# Nanobody mutations at the ACOT12 interface

Target, a sequence from human acetyl-coenzyme A thioesterase (ACOT12): CIHWDISKQASLSDSNVEALKKLAAKRGWEVTSTVEKIKIYTLEEHDVLSVWVEKHVGSPAHLAYRLLSDFTKRPLWDPHFVSCEVIDWVSEDDQLYHITCPILNDDKPKDLVVLVSRRKPLKDGNTYTVAVKSVILPSVPPSPQYIRSEIICAGFLIHAIDSNSCIVSYFNHMSASILPYFAGNLGGWSKSIEETAASCIQFLENPPDD

Starting nanobody: QVQLVESGGGLVQAGGSLRLSCAASGFTFSDYAMAWFRRAPGKEREFVAAISWRGSNTFYTDSVKGRFTISRDHAKNTVSLQMNSLRPEDTAVYYCAAMPRKSYYRYEEEYDYWGQGTRVTVSA

The two are predicted to dock like this:
Amino acid sequence: CIHWDISKQASLSDSNVEALKKLAAKRGWEVTSTVEKIKIYTLEEHDVLSVWVEKHVGSPAHLAYRLLSDFTKRPLWDPHFVSCEVIDWVSEDDQLYHITCPILNDDKPKDLVVLVSRRKPLKDGNTYTVAVKSVILPSVPPSPQYIRSEIICAGFLIHAIDSNSCIVSYFNHMSASILPYFAGNLGGWSKSIEETAASCIQFLENPPDD
Amino acid sequence: QVQLVESGGGLVQAGGSLRLSCAASGFTFSDYAMAWFRRAPGKEREFVAAISWRGSNTFYTDSVKGRFTISRDHAKNTVSLQMNSLRPEDTAVYYCAAMPRKSYYRYEEEYDYWGQGTRVTVSA
């Protein structure tokens, strides 16, 4: 886990984005589920499981990017997030968030402190990037109320298809310790991911007015 | 009742300076980010500058970088905009705005509270 250092903000932001792009470019992704507008891939490496959820969305890519890069809206569609609050604006394209999650099998809910780094496409490109990585922030230390947890590498790559549609790819680099939780509910796990992806599509195609 | 009251506007020659001030009341000042927007004649209101709730980060639209400085005073519940090297293009009504801790500081729809504005005219 990376210690947050404002003097290295630009390099940390670029590293966050690059890690997501490298994860997405890996070879060996295997399709484990295909449902109408949703395709789920997995990649297993040295007891680490990574997930790629590809969604076909009837919304312009730039709108999907704005909505997905604003993590204060994440709880509106993703039941794995209870709250997402901005700790600080680090730069135009980077924010620090405190995130809380629902209680699962533990006595306490989990929390996260993350750097969210966002990028619009380069001049001739069509891909928006929203990268997420946990950081250690001394001003927001672990508290007895939560189990401080970690995201190694996660985020969205959003590819414009045309002016009214895009492909939204979600990636998450998970550890093997989470695998037994989901493996015990393998059919339920895939179904839960599909339901979350469907909720994401609905949100992006019918965003709230405010 | 929430109030944001701007002051310090006026007429100034190009190259000159002005300092705008905004007095805030009716809310917990330290929980809100503050910003200045402006509306030039015949144009839509645009983002000028923002300062985070702690005052640790400031952001500016490109056309004012290096010339304008936003600051806040938590003891007096005020936010200020120091405007140097003014140009005729800076002529506008300037609005003070406040928002809670949200992700996007450039979009006016994210701001809960607005002042009535103060007029700045920069003559050639």

The target site combines a strand surface, including Val86, Asp88 and Trp89, with a helical region around Arg66, Asp70 and Lys73. All structures and binding effects here are computed predictions, not measurements.

Numbering is sequential along each chain and follows no antibody scheme. Below, residues belong to the nanobody unless marked as the target's. Each candidate is compared with its parent, the best design so far.

## CDR2 and CDR3 across the site

Candidate 1 combines S52A, W53N and Y104K. Ser52 rests against target Trp89, Trp53 covers target Val86 through Trp89, and Tyr104 lies against target Arg66, Asp70 and Arg118. The predicted effect is negative, and no reliable pose emerges. Losing two aromatic surfaces is a plausible cause, though the mutations are not separated.

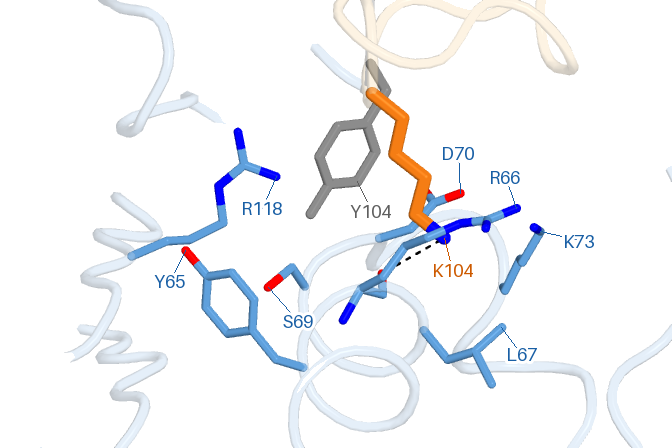
Y104K near target Arg66, Asp70 and Arg118, with the old side chain gray, the new one orange and target residues blue. These views use one predicted model apiece and draw its polar contacts as dashes; the discussion ignores those that don't recur across predictions.

Candidate 2 carries N57S, R101K and K102R. Asn57 hydrogen bonds to the backbone of target Trp89, Arg101 grazes target Val86, and Lys102 bonds to target Trp89 through its own backbone. The predicted effect is positive, making this the parent. Both bonds persist, while Tyr105 trades packing against target Glu92 for a hydrogen bond. These small shifts do not clearly explain the gain.

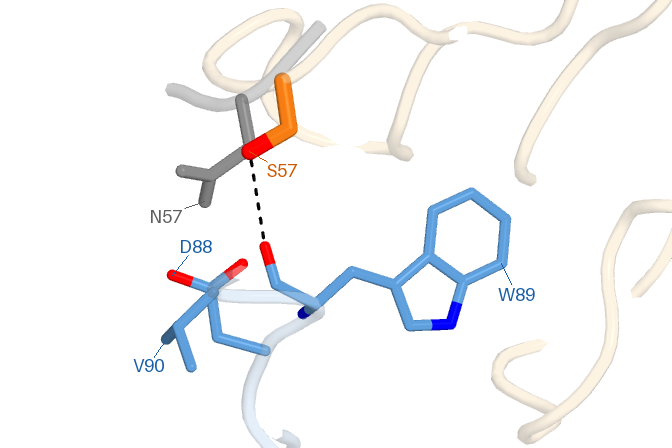
N57S beside target Asp88, Trp89 and Val90.

Candidate 3 pairs M99L and K101R in CDR3, where Met99 leans on target Trp89 and Lys101 brushes target Thr72 and Val86. With a neutral predicted effect, the parent stays. Both replacements keep those contacts, suggesting that leucine can supply much the same hydrophobic surface as methionine.

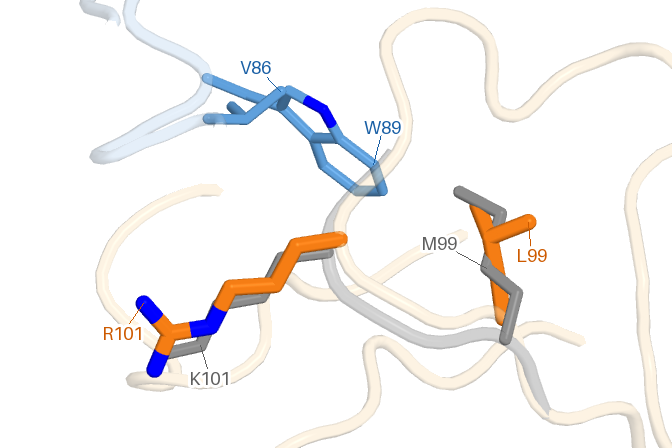
M99L and K101R with target Val86 and Trp89.

## CDR3 at the helical edge

Candidate 4 makes E110Q, changing a glutamate that forms a salt bridge with target Arg66. Here the predicted effect is negative. Gln110 loses the bridge and only skims target Asp210. Because glutamine is similar in size but uncharged, the missing charge is the likely cause.

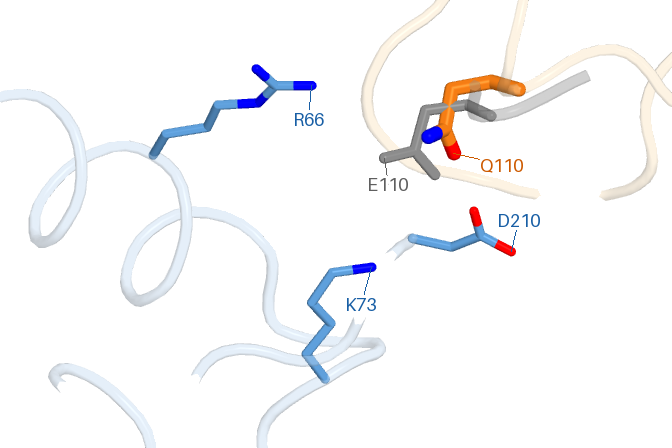
E110Q with target Arg66, Lys73 and Asp210.

## Around target Trp89 and Arg118

Candidate 5 brings together S52N, R102K and Y105W. All three original residues contact target Trp89, and Tyr105 also hydrogen bonds to target Glu92. The predicted effect is probably negative, so the parent is retained. Asn52 adds a hydrogen bond to target Asp88, but Trp105 meets target Glu92 without one, and Ser103 loses its bonds to target Gln95. The larger ring may unsettle CDR3, although its role is not isolated.

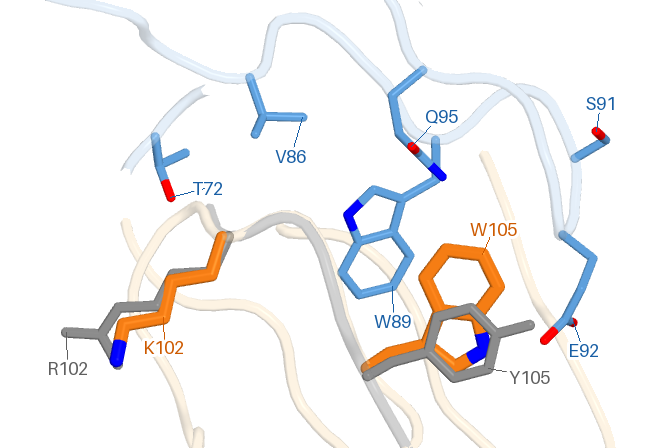
Y105W and R102K near target Val86, Trp89, Glu92 and Gln95.

Candidate 6 combines M99L, K101R and R102K. Met99 and the Arg102 backbone contact target Trp89, while Lys101 lightly touches target Thr72 and Val86. The predicted effect is negligible, and none is kept. These contacts all survive, as might be expected of conservative swaps and a bond made through the backbone.

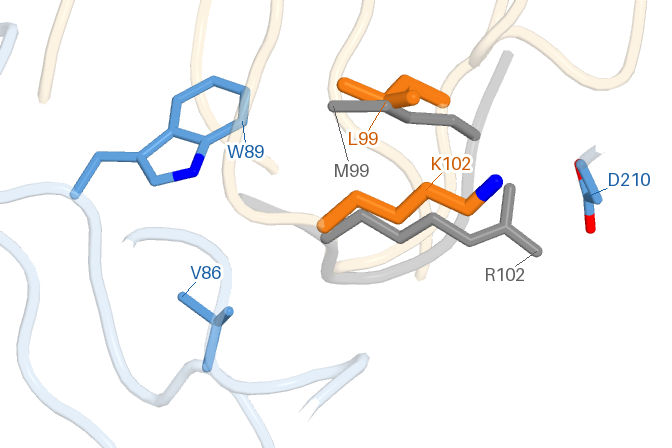
R102K and M99L with target Val86, Trp89 and Asp210.

Candidate 7 is Y104G alone. This CDR3 tyrosine lies against target Arg66, Asp70 and Arg118 and hydrogen bonds to target Ser69 and Arg118. The predicted effect is strongly negative, and the nanobody cannot be placed with confidence. Glycine offers neither ring nor hydroxyl and may also loosen the loop, which suggests that Tyr104 is an anchor.

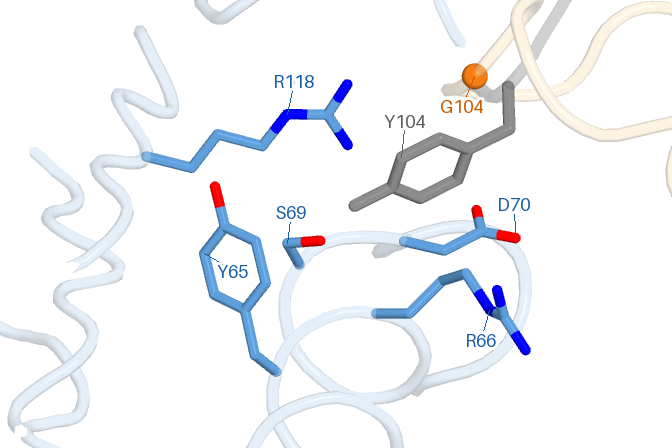
Y104G among target Arg66, Ser69, Asp70 and Arg118.

## CDR2 and the strand surface

Candidate 8 introduces A50T, S52N and K101R. Ala50 has no lasting target contact, Ser52 touches target Trp89, and Lys101 grazes target Thr72 and Val86. This set has a positive predicted effect and becomes the parent. Thr50 and Asn52 both sit against target Trp89, while Asn52 and Ser57 gain hydrogen bonds to target Asp88. Slightly larger polar side chains may suit this pairing of a ring and an acid. S52N also appears in candidate 5, however, so it does not guarantee a gain.

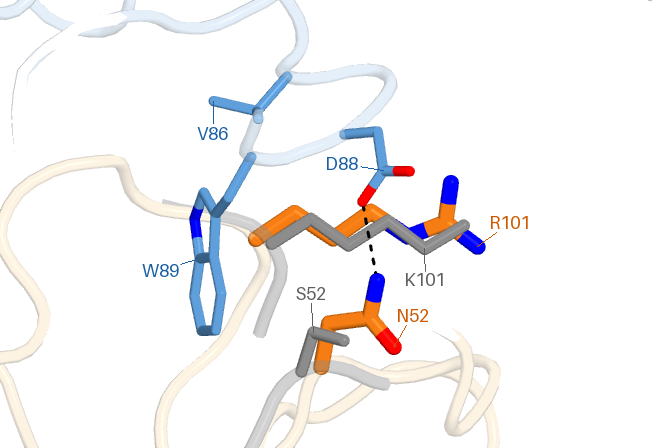
S52N and K101R with target Val86, Asp88 and Trp89.

Candidate 9 applies A35G, T50A and R102K. Ala35, in CDR1, makes no consistent target contact, whereas Thr50 and the Arg102 backbone meet target Trp89. The predicted effect is neutral, leaving the parent in place. Gly35 stays out of contact, Lys102 keeps the backbone bond, and Ala50 hardly reaches the target ring. Threonine's extra packing therefore seems dispensable in this combination.

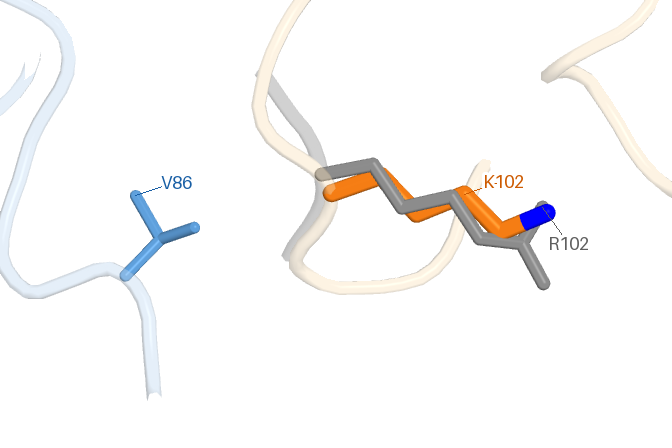
R102K beside target Val86.

Candidate 10 makes W53Y, at a tryptophan resting on target Val86 and Trp89. A large negative effect is predicted, with no dependable pose to inspect. An aromatic ring alone appears insufficient: this hydrophobic patch may need the broader surface of tryptophan's fused rings.

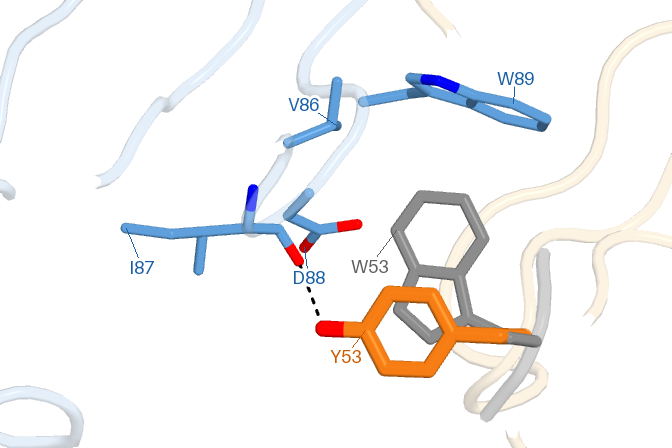
W53Y alongside target Val86, Ile87, Asp88 and Trp89.

Candidate 11 pairs S57N with R102K. Ser57 hydrogen bonds to target Asp88 and the backbone of target Trp89, and Arg102 makes its own backbone bond to that tryptophan. Predicted binding is essentially unchanged, so the parent stands. The replacements preserve all three bonds, which may be why they are tolerated.

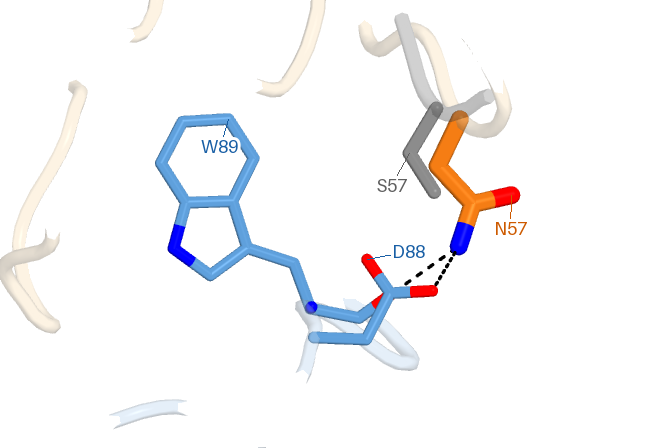
S57N with target Asp88 and Trp89.

Candidate 12 takes S57N by itself, changing the same serine that bonds to target Asp88 and Trp89. The predicted effect is slightly positive, and the mutation is carried forward. Asn57 keeps only the bond to the target backbone, while Ser103 gains packing against target Asp70 and a hydrogen bond to target Gln95. Candidate 11 shares those Ser103 gains, so the contacts do not explain the small advantage.

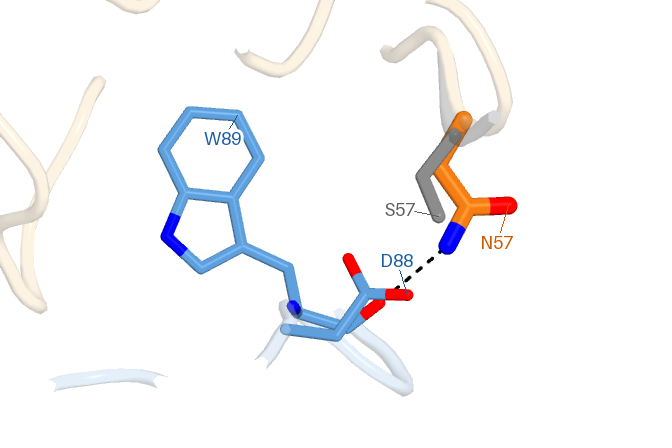
S57N next to target Asp88 and Trp89.

## The strand surface and target Arg66

Candidate 13 combines W53Y, E109Y and E110S. Trp53 covers target Val86 and Trp89, both glutamates form salt bridges with target Arg66, and Glu110 also pairs with target Lys73. The predicted effect is strongly negative, and the pose is too uncertain to assign contacts. W53Y alone already causes a large predicted loss, so the cost of removing the acids cannot be read from this result.

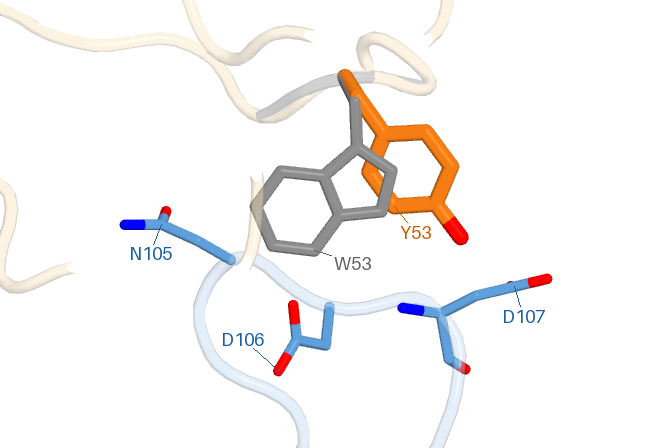
W53Y, with the old binder laid onto the new pose, near target Asn105, Asp106 and Asp107.

Candidate 14 is E109Q. Glu109 pairs with target Arg66 but also sits near the like charge of target Asp210. The mutation has a negative predicted effect and is dropped. Gln109 holds no stable target contact, suggesting that the salt bridge is worth more than any relief from repulsion.

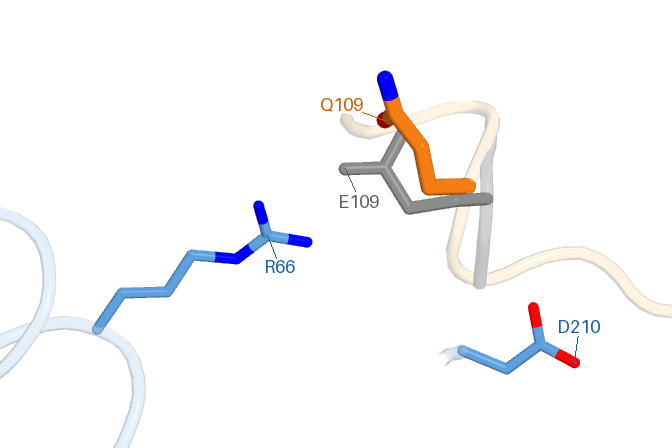
E109Q with target Arg66 and Asp210.

## The whole interface

The best design overall is candidate 12: QVQLVESGGGLVQAGGSLRLSCAASGFTFSDYAMAWFRRAPGKEREFVATINWRGSNTFYTDSVKGRFTISRDHAKNTVSLQMNSLRPEDTAVYYCAAMPRRSYYRYEEEYDYWGQGTRVTVSA

It differs from the start by A50T, S52N and K102R, since positions 57 and 101 have returned to their original residues. Its predicted binding is far better than the starting nanobody's, with moderate confidence in the modelled interface.

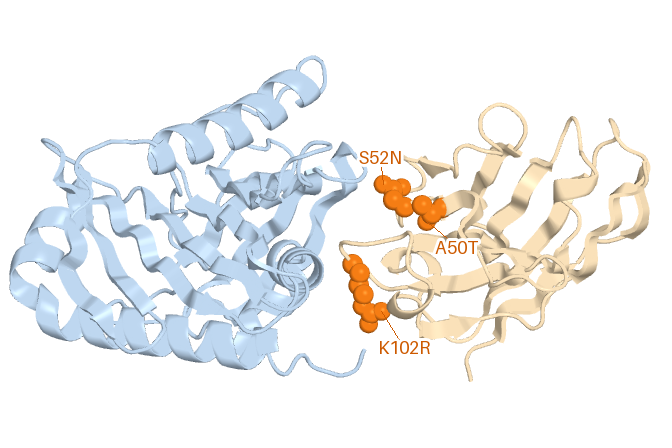
The final complex, with the target pale blue, the nanobody pale orange and side chains that differ from the start as orange spheres.

The predictions favor two aromatic anchors: Trp53 on target Val86 and Trp89, and Tyr104 among target Arg66, Asp70 and Arg118. They also favor acidic side chains at 109 and 110, facing target Arg66. In the final model, Ala33, Thr50, Asn52, Phe59, Met99 and Tyr105 surround target Trp89. Asn52 and Arg54 give target Asp88 polar partners, and Arg106 pairs with target Glu92, although none of these contributions is tested alone.

Conservative swaps at 57, 99, 101 and 102 appear broadly tolerated. The predictions argue against shrinking either anchor or neutralizing either glutamate and, less certainly, against enlarging Tyr105.